# Mutations of a nanobody modelled against primosomal replication protein N prime prime

The target was primosomal replication protein N prime prime from Agarivorans, or possibly one domain of it.

Target sequence: MVELELETLAQKLRQLKEQAVHRDLQGERSAYAKTAVLDERFNCRSDLFSDYVSELEKDLLQISRLGEKTKDIDLLKLYCDRFVGKFAMLQGKINQVTRKQKQRSIPQQQRIQSWQNRLNKVINSGDQNQLREKLNQQKQFEAQLEQKIAEKNQVLNRSNIKTDTARLSAEILSLKSRLGECQKTTWKLEQKINQLESRFKE

Starting nanobody, numbered sequentially along the chain: QVQLQESGGGLVQPGGSLRLSCAASGDISNILESGWYRQSPGKQRELVATIYLNGKTSHVYSVKGRFTISRENAKNAWYLQMNSLKPEDTGVYYCHAYAVSRPDSWGQGTQVTVSS

Backbone model:
């Protein structure tokens, strides 16, 4: 407390803000938002982690102003201890949401791995007709994902509601990730077809 | 809603000096950190100096001893005194503010050119 390190707290708070904004953009709100609203340490009630970071930013500014006006070390310690407690609570809730999102994506990751195993069986079969059918299917999936991304970008450009903007941005990020995986699959199929065509020329 | 305006850039010979000024307006009571960044051609924007709420300063090693950041709370302004300028200091200098409940605020930039 006597060694008040506002620059360190500000640096840590900037890092927490990055994490909070990242989680807010992921759009996983319904269940966790209800739990976050019940936190008595914070005055704000919001679906967004970034609003809780804003309260911490105001608290840090208050601590700085108090440190300029008083030499009451016990009072400064009380305010700093409350800040540190609130910071730790918010960090913990962001970490908890991160773990829940990873757990909920594990069945999806297992499905993706199973799909890749089946794809590898088709690739290893060497059946050019099956390979070209799969390539066409992949290109259709790419086109559908690109269309969905374009449609959501148009809605995002018209939206001025913060909650809708954050949700749409997270949906777009998810679609872009799926498009990237689809493009990797297309590349593998194209490489295999090229290998088979090269063998026939030799 | 913090608006920042730089001034004081220009052309100077090696070894010369410049003083950059940043005037802040709008919701300035909520600024947590004030600073200066620079961007040389073909490079990423890099931090040059920061002044924190408690008045402590930090400078990147390449300017330590040559550049000094300072703040004048009464005028809602902060400054970068640049001495012993070198050609590698050439770039666009941006003032920067980290404010409560806002994205980071940036000025439009002021050109500093160190050339013989």
């Amino acid at each position: 407390m006597v060694e008040l390190e506002l620059e360190t707290l500000a640096q840590k708070l900037r890092q927490l803000k990055e994490q909070a904004v990242h989680r807010d953009l992921q759009g996983e709100r319904s269940a966790y938002a209800k739990t976050a609203v019940l936190d008595e340490r914070f005055n704000c009630r919001s679906d967004l982690f970034s609003d809780y970071v804003s309260e911490l930013e105001k608290d840090l500014l208050q601590i700085s102003r108090l440190g300029e006006k008083t030499k009451d070390i016990d009072l400064l310690k009380l305010y700093c201890d409350r800040f540190v407690g609130k910071f730790a609570m918010l960090q913990g809730k962001i970490n908890q949401v991160t773990r829940k999102q990873k757990q909920r994506s594990i069945p999806q990751q297992q499905r993706i791995q199973s799909w890749q195993n089946r794809l590898n069986k088709v690739i290893n079969s060497g059946d050019q007709n099956q390979l070209r059918e799969k390539l066409n299917q992949q290109k259709q999936f790419e086109a559908q994902l690109e269309q969905k991304i374009a449609e959501k970008n148009q809605v995002l450009n018209r939206s001025n509601i913060k909650t809708d903007t954050a949700r749409l941005s997270a949906e777009i990020l998810s679609l872009k990730s799926r498009l990237g995986e689809c493009q990797k699959t297309t590349w593998k199929l194209e490489q295999k077809i090229n290998q088979l065509e090269s063998r026939f020329k030799e | 809603q913090v608006q920042l305006q730089e001034s004081g850039g220009g052309l100077v010979q090696p070894g010369g000096s410049l003083r950059l000024s940043c005037a802040a307006s709008g919701d300035i009571s909520n600024i947590l950190e004030s600073g200066w960044y620079r961007q040389s051609p073909g490079k990423q924007r890099e931090l040059v100096a920061t002044i924190y709420l408690n008045g402590k300063t930090s400078h990147v090693y390449s300017v330590k001893g040559r550049f000094t950041i300072s703040r004048e709370n009464a005028k809602n302004a902060w400054y970068l005194q640049m001495n012993s300028l070198k050609p590698e200091d050439t770039g666009v200098y941006y003032c920067h503010a980290y404010a409560v409940s806002r994205p980071d605020s940036w000025g439009q930039g002021t050109q500093v050119t160190v050339s013989s």

All structures and outcomes below come from computational prediction, and no affinity was measured.

## Round 1: L32N and K56R

Relative to the starting nanobody, which served as the first working design, L32N with K56R was computed to be strongly unfavorable. The binder's Leu32, in CDR1, had rested against target Glu57 and Leu61, while its Lys56, in CDR2, had formed a salt bridge with target Glu7. The variant could not be placed reliably, so its contacts were unknown. Arginine preserved the charge, whereas asparagine made a hydrophobic position polar, but neither mutation could be blamed separately.

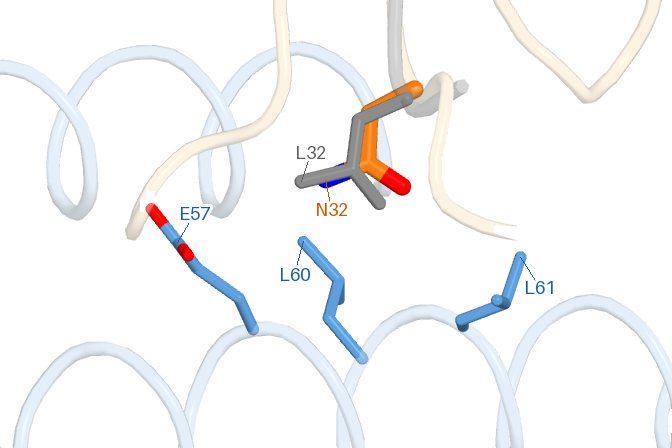
L32N is overlaid on the earlier pose near target Glu57, Leu60 and Leu61, with the old side chain gray, the new one orange and target residues blue. Only one of the repeated predictions is pictured each time, with dashes for its possible hydrogen bonds; the discussion ignores those that don't recur across predictions.

## Round 2: E33I and L53I

Together, E33I and L53I were computed to be strongly favorable, and both entered the working design. In CDR1, Glu33 had touched target Ala10 and formed a salt bridge with Arg14; Ile33 kept only the Ala10 contact. In CDR2, Leu53 had lain against target Leu61 and Ser64, and Ile53 retained Ser64.

These losses did not explain the gain. A nonpolar side chain may have suited the methyl group of Ala10 better than a carboxylate, which is costly to bury, although the contribution of each mutation remained unresolved.

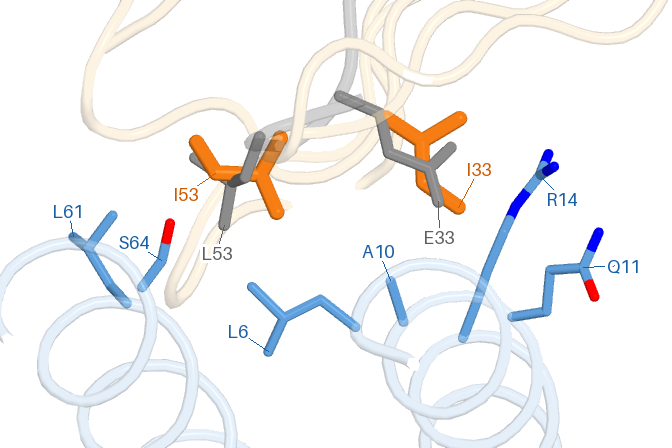
E33I and L53I are shown with target Leu6, Ala10, Gln11, Arg14, Leu61 and Ser64.

## Round 3: V100L and S101L

Introducing V100L and S101L into CDR3 was computed to be highly unfavorable. Val100 had fitted against target Glu57, Lys58 and Leu61. Ser101 had hydrogen-bonded to target Ser54 and, through its backbone, to Glu57. No dependable pose emerged for the variant. The leucines added bulk and removed the serine hydroxyl, either of which might have disturbed the loop's fit against the helix.

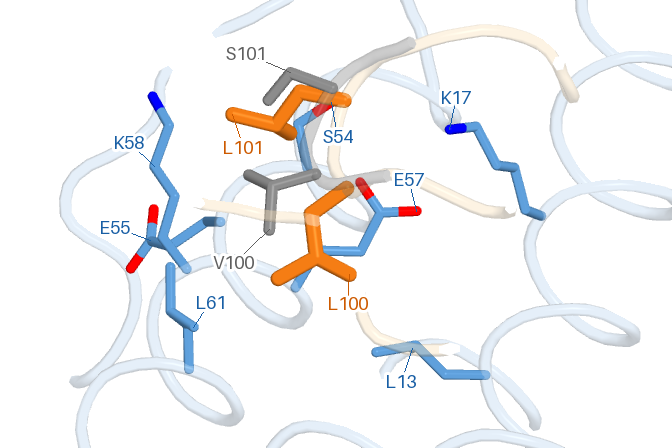
V100L and S101L are superimposed on the earlier pose beside target Ser54, Glu57, Lys58 and Leu61.

## Round 4: Y52L

The single CDR2 mutation Y52L was computed to be very unfavorable. Tyr52 had lain across target Glu7 and Gln11 and formed a hydrogen bond with the latter. Leu52 instead touched target Leu6 and Glu7 in a shifted pose. The binder's Asn54 lost its contacts with Leu6 and Glu7, and its Lys56 no longer packed against Glu7, although its Ser58 gained a hydrogen bond to that glutamate. The long, polar-tipped aromatic side chain therefore appeared to hold the surrounding loop in position.

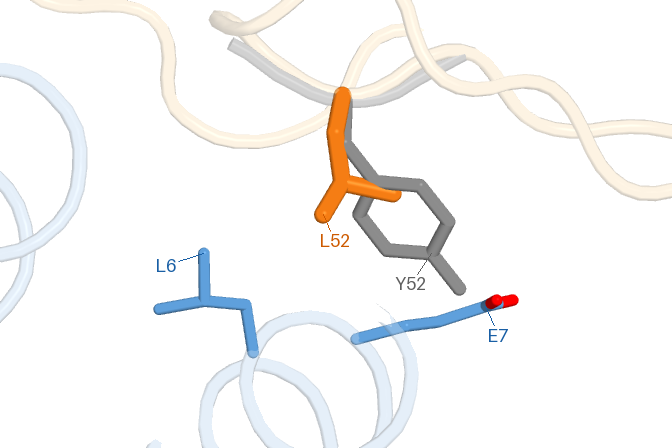
Y52L is shown near target Leu6 and Glu7, with the old binder superimposed on the new pose.

## Round 5: R102E

R102E, a charge reversal in CDR3, was computed to be favorable and joined E33I and L53I in the working design. Arg102 and Glu102 made the same backbone hydrogen bond to target Lys17, so direct contacts did not account for the improvement. Longer-range electrostatics offered a plausible reason, since an acidic residue should be more compatible with the nearby lysine than an arginine. No new salt bridge was seen, however.

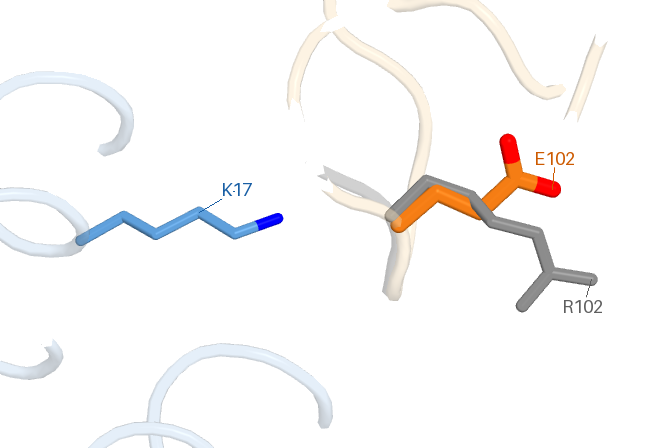
R102E is shown beside target Lys17.

## Round 6: N54L

Replacing CDR2 Asn54 with leucine, N54L, was computed to be strongly unfavorable. The asparagine had combined contact with target Leu6 and a hydrogen bond to target Glu7. Leucine kept Leu6 and reached target Ser64 and Glu68, but lost the hydrogen bond. Its new neighbors were polar, and touching them with a hydrocarbon side chain apparently did not compensate.

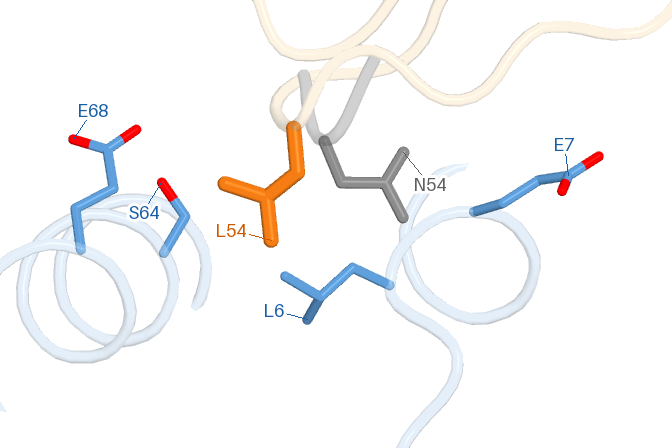
N54L is shown among target Leu6, Glu7, Ser64 and Glu68.

## Round 7: Y98W and V100H

The CDR3 pair Y98W and V100H was computed to be markedly unfavorable. Tyr98 had packed against target Arg14, Lys17 and Glu57 and hydrogen-bonded to Glu57. Trp98 preserved these interactions and added target Leu13. His100 kept the valine's partners and also engaged target Ser54, including a hydrogen bond to its backbone.

Elsewhere, the binder's Ser29 backbone and Asn30 gained hydrogen bonds to target Arg65. However, framework Tyr37 and CDR3 His96 lost theirs to target Arg14, and the Glu102 backbone lost its bond to target Lys17. The larger side chains may together have bought local contact at the expense of the polar network around these basic residues.

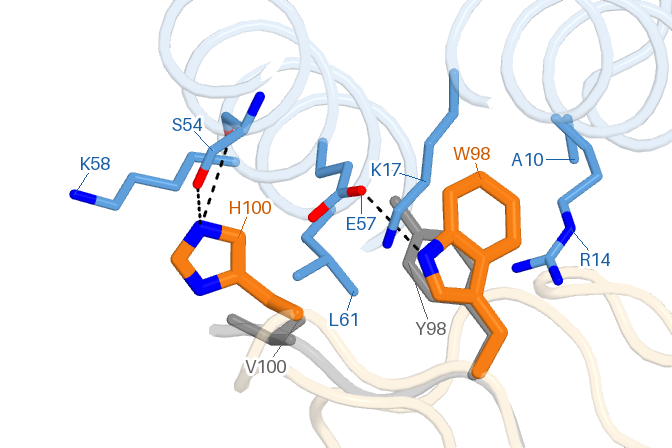
Y98W and V100H are shown near target Arg14, Lys17, Ser54, Glu57, Lys58 and Leu61, with the old binder overlaid on the new pose.

## Round 8: I33L and V100T

When combined, I33L and V100T were computed to be unfavorable. In the working design, Ile33 of CDR1 lay against target Ala10 and Gln11, whereas Leu33 only grazed Ala10. In CDR3, Thr100 retained target Glu57 but lost the valine's contacts with Lys58 and Leu61. Leucine moved a branch point and threonine exchanged a methyl group for a hydroxyl. Packing thinned at both sites, so either conservative change could have contributed.

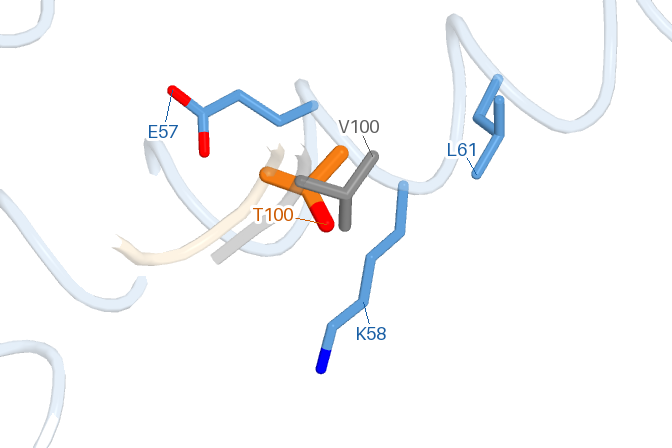
V100T is shown with target Glu57, Lys58 and Leu61, with the old binder placed on the new pose.

## Round 9: L32Y

On its own, L32Y was computed to be highly unfavorable. Leu32 of CDR1 had touched target Glu57 in the working design, and the tyrosine variant yielded no trustworthy pose. One interpretation was that this position accommodated a medium-sized aliphatic residue but not a rigid, hydroxyl-bearing ring, although no particular clash could be established.

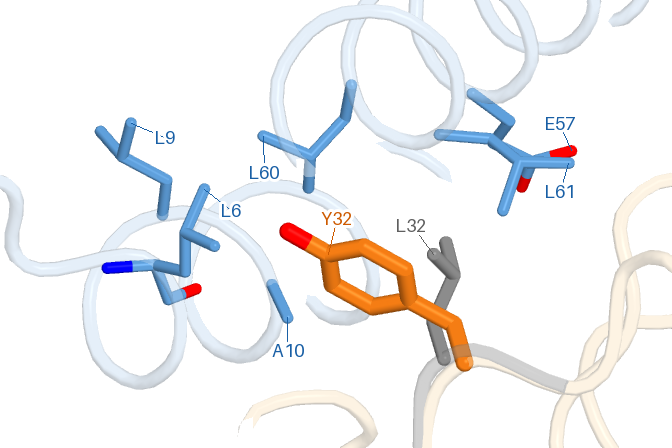
L32Y is overlaid on the earlier pose among target Leu6, Leu9, Ala10, Glu57, Leu60 and Leu61.

## Round 10: Y98F

Y98F, which removed only a hydroxyl group from CDR3, was computed to be unfavorable. Phe98 still rested against target Arg14, Lys17 and Glu57, but the hydrogen bond to Glu57 disappeared, as did the contact between binder Leu32 and that glutamate. The comparison suggested that the hydroxyl, a good donor to a carboxylate, contributed beyond the packing supplied by the ring.

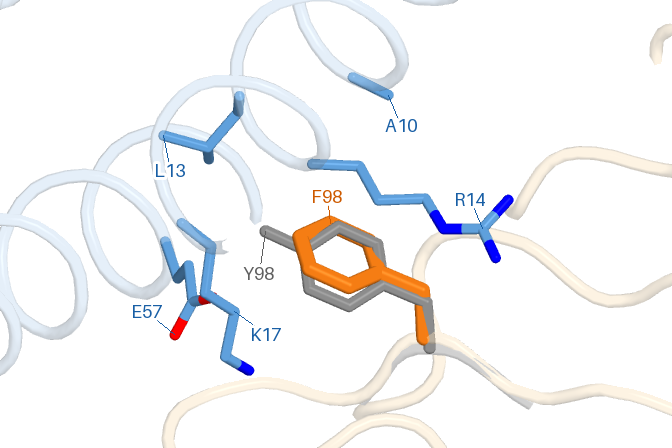
Y98F is shown with target Ala10, Leu13, Arg14, Lys17 and Glu57.

## Round 11: I33W and V100E

The combination of I33W and V100E was computed to be severely unfavorable. Ile33 had covered target Ala10 and Gln11, and Val100 had contacted target Glu57, Lys58 and Leu61, but the variant's placement was too uncertain for comparison. Tryptophan may have crowded the CDR1 site, or the new CDR3 glutamate may have been repelled by target Glu57. The paired mutations could not distinguish these possibilities.

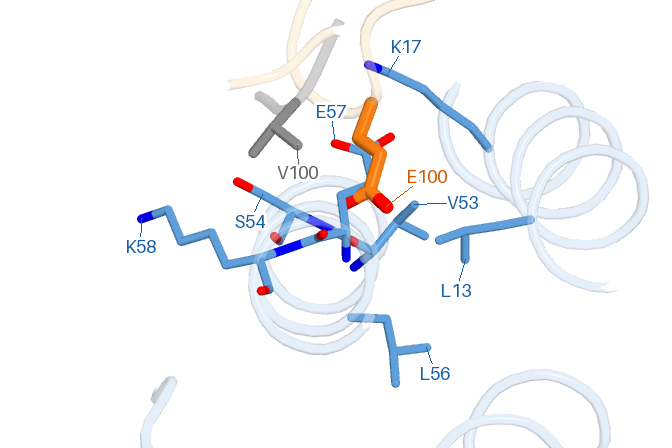
V100E is superimposed on the earlier pose near target Lys17, Ser54, Glu57 and Lys58.

## Round 12: L32I and N54F

L32I with N54F was computed to be essentially neutral, and neither mutation was carried forward. Ile32 kept the leucine's contact with target Glu57 and added Leu60. Phe54 gave up the asparagine's hydrogen bond to target Glu7, retained Leu6 and reached Leu60 and Ser64. The binder's Tyr52 also gained contact with target Ala10, and its Ala99 backbone formed a hydrogen bond with target Lys17.

The Glu7 hydrogen bond was thus dispensable in this context. Hydrophobic packing on Leu60, which Leu54 had not reached, may have offset its loss, but the compensation could not be assigned to either mutation.

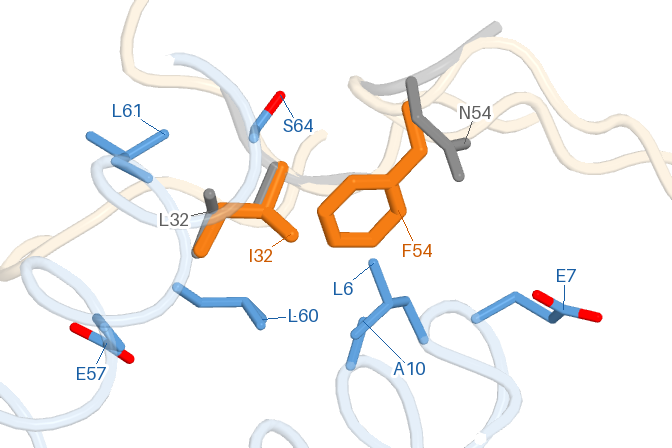
L32I and N54F are shown near target Leu6, Glu7, Glu57, Leu60 and Ser64, with the old binder overlaid on the new pose.

## Round 13: Y98A and D104R

Making Y98A and D104R together in CDR3 was computed to be strongly unfavorable. Tyr98 had spanned target Arg14, Lys17 and Glu57, while Asp104 had formed a salt bridge with Arg14. The variant had no credible pose. Alanine removed the ring and its hydroxyl, and arginine put a positive charge where an acid had paired with the target, so both were plausible causes.

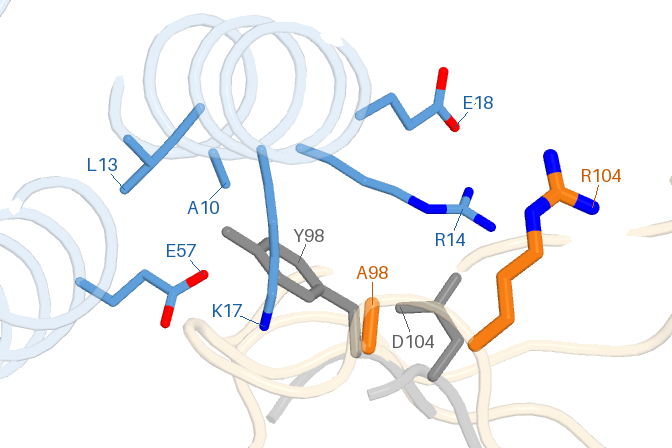
Y98A and D104R are superimposed on the earlier pose near target Arg14, Lys17, Glu18 and Glu57.

## Round 14: Y98Q

Glutamine at the same CDR3 position, Y98Q, was computed to be very unfavorable. Gln98 kept the hydrogen bond to target Glu57 and the contacts with Arg14 and Lys17, but no longer packed against Glu57. The binder's Tyr52 lost its hydrogen bond to target Gln11. A new contact from binder Ile33 to target Arg14 and a salt bridge from binder Asp104 to target Lys17 did not rescue the design.

Read alongside Y98F, this suggested that position 98 benefited from both a ring and a hydrogen-bond donor, and that losing the ring cost more.

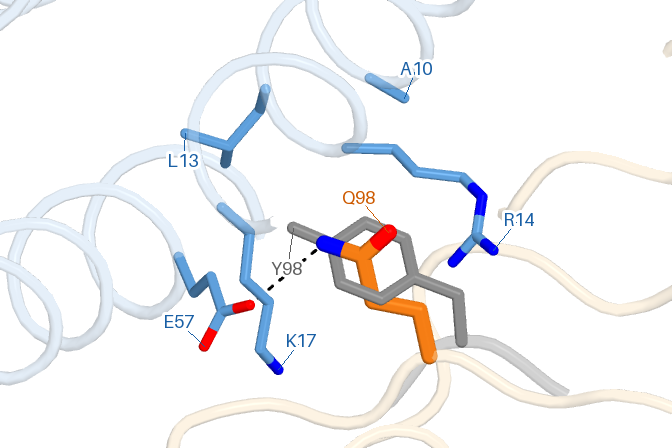
Y98Q is shown with target Ala10, Leu13, Arg14, Lys17 and Glu57.

## Round 15: N54I

N54I was computed to be unfavorable, though less so than N54L. Ile54 in CDR2 touched target Leu6 and Ser64 but lacked the asparagine's hydrogen bond to Glu7. Like leucine, it did not reach target Leu60, consistent with the idea that losing this bond was costly unless other interactions compensated.

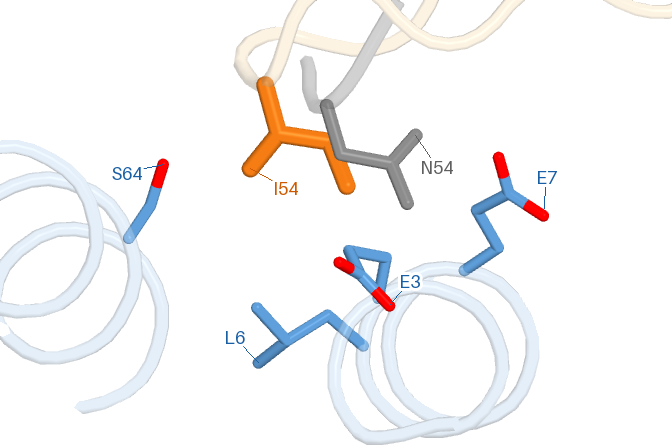
N54I is shown beside target Glu3, Leu6, Glu7 and Ser64.

## Round 16: V100T and P103S

Paired in CDR3, V100T and P103S were computed to be markedly unfavorable. Thr100 kept target Glu57 and Leu61, lost Lys58 and gained a backbone hydrogen bond to Lys17. Binder Asn30 gained contact with target Leu61, while Ser103, like the proline, only brushed target Lys17. These modest changes did not explain so large a decline. Removing proline may have loosened the loop, but threonine had also been part of an unfavorable pair in round 8.

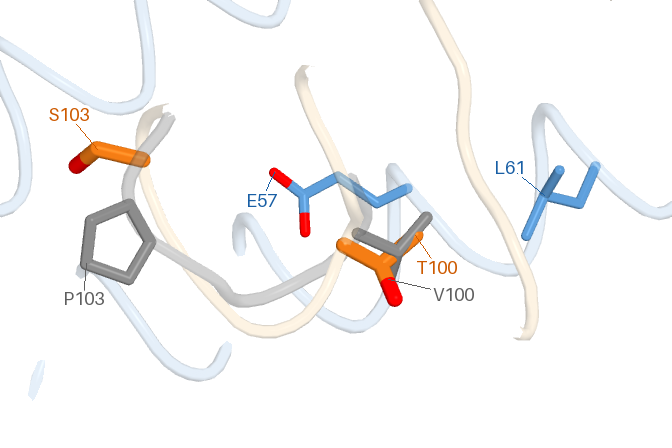
V100T and P103S are shown with target Glu57 and Leu61, with the old binder superimposed on the new pose.

## Round 17: S101Y

The CDR3 mutation S101Y was computed to be unfavorable. Tyr101 preserved the backbone hydrogen bond to target Glu57 and lay against Ser54 and Lys58, but lost the serine's hydrogen bond to Ser54. Binder Leu32 also lost contact with target Glu57, and binder Val100 with target Lys58. The ring appeared to gain its own contacts at the expense of those of other binder residues.

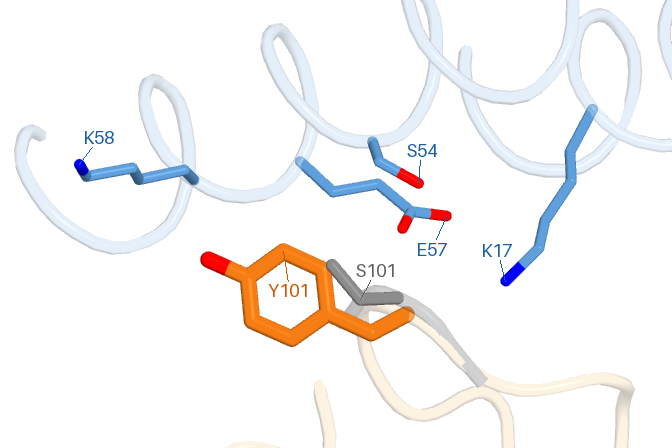
S101Y is shown with target Lys17, Ser54, Glu57 and Lys58.

## The resulting design and the target's preferences

The best design carried E33I, L53I and R102E. It was computed to be much more favorable than the starting nanobody and had a confidently predicted interface.

Final sequence: QVQLQESGGGLVQPGGSLRLSCAASGDISNILISGWYRQSPGKQRELVATIYINGKTSHVYSVKGRFTISRENAKNAWYLQMNSLKPEDTGVYYCHAYAVSEPDSWGQGTQVTVSS

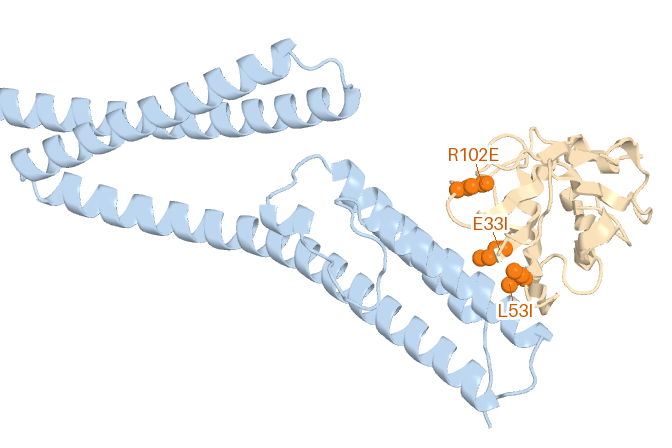
The final complex is shown with the target pale blue, the binder pale orange and the side chains that differ from the start as orange spheres.

The predictions favored a binder that joined compact packing to specific polar contacts across the target's helices. In CDR3, Tyr98 supplied a ring against target Arg14 and Lys17 and a donor for Glu57. Binder Tyr37, His96 and Asp104 also engaged Arg14, and glutamate was preferred to arginine at position 102, near target Lys17. Small residues suited the adjoining stretch, with Ser101 bonding to target Ser54 and Val100 lying against Glu57, Lys58 and Leu61, although the valine was never changed alone.

In CDR2, the models favored Tyr52 against target Glu7 and Gln11 and a hydrogen-bonding Asn54 beside Glu7, where Lys56 supplied a salt bridge. They accepted a medium-sized aliphatic residue at CDR1 position 32 and favored isoleucines at 33 and 53 as a pair, facing target Ala10 and Ser64 respectively.

The predictions argued against replacing either Tyr52 or Tyr98, placing tyrosine at 32 or 101, or exchanging Asn54 for an aliphatic residue without compensation. Added contacts were generally not favored when they came at the cost of existing hydrogen bonds.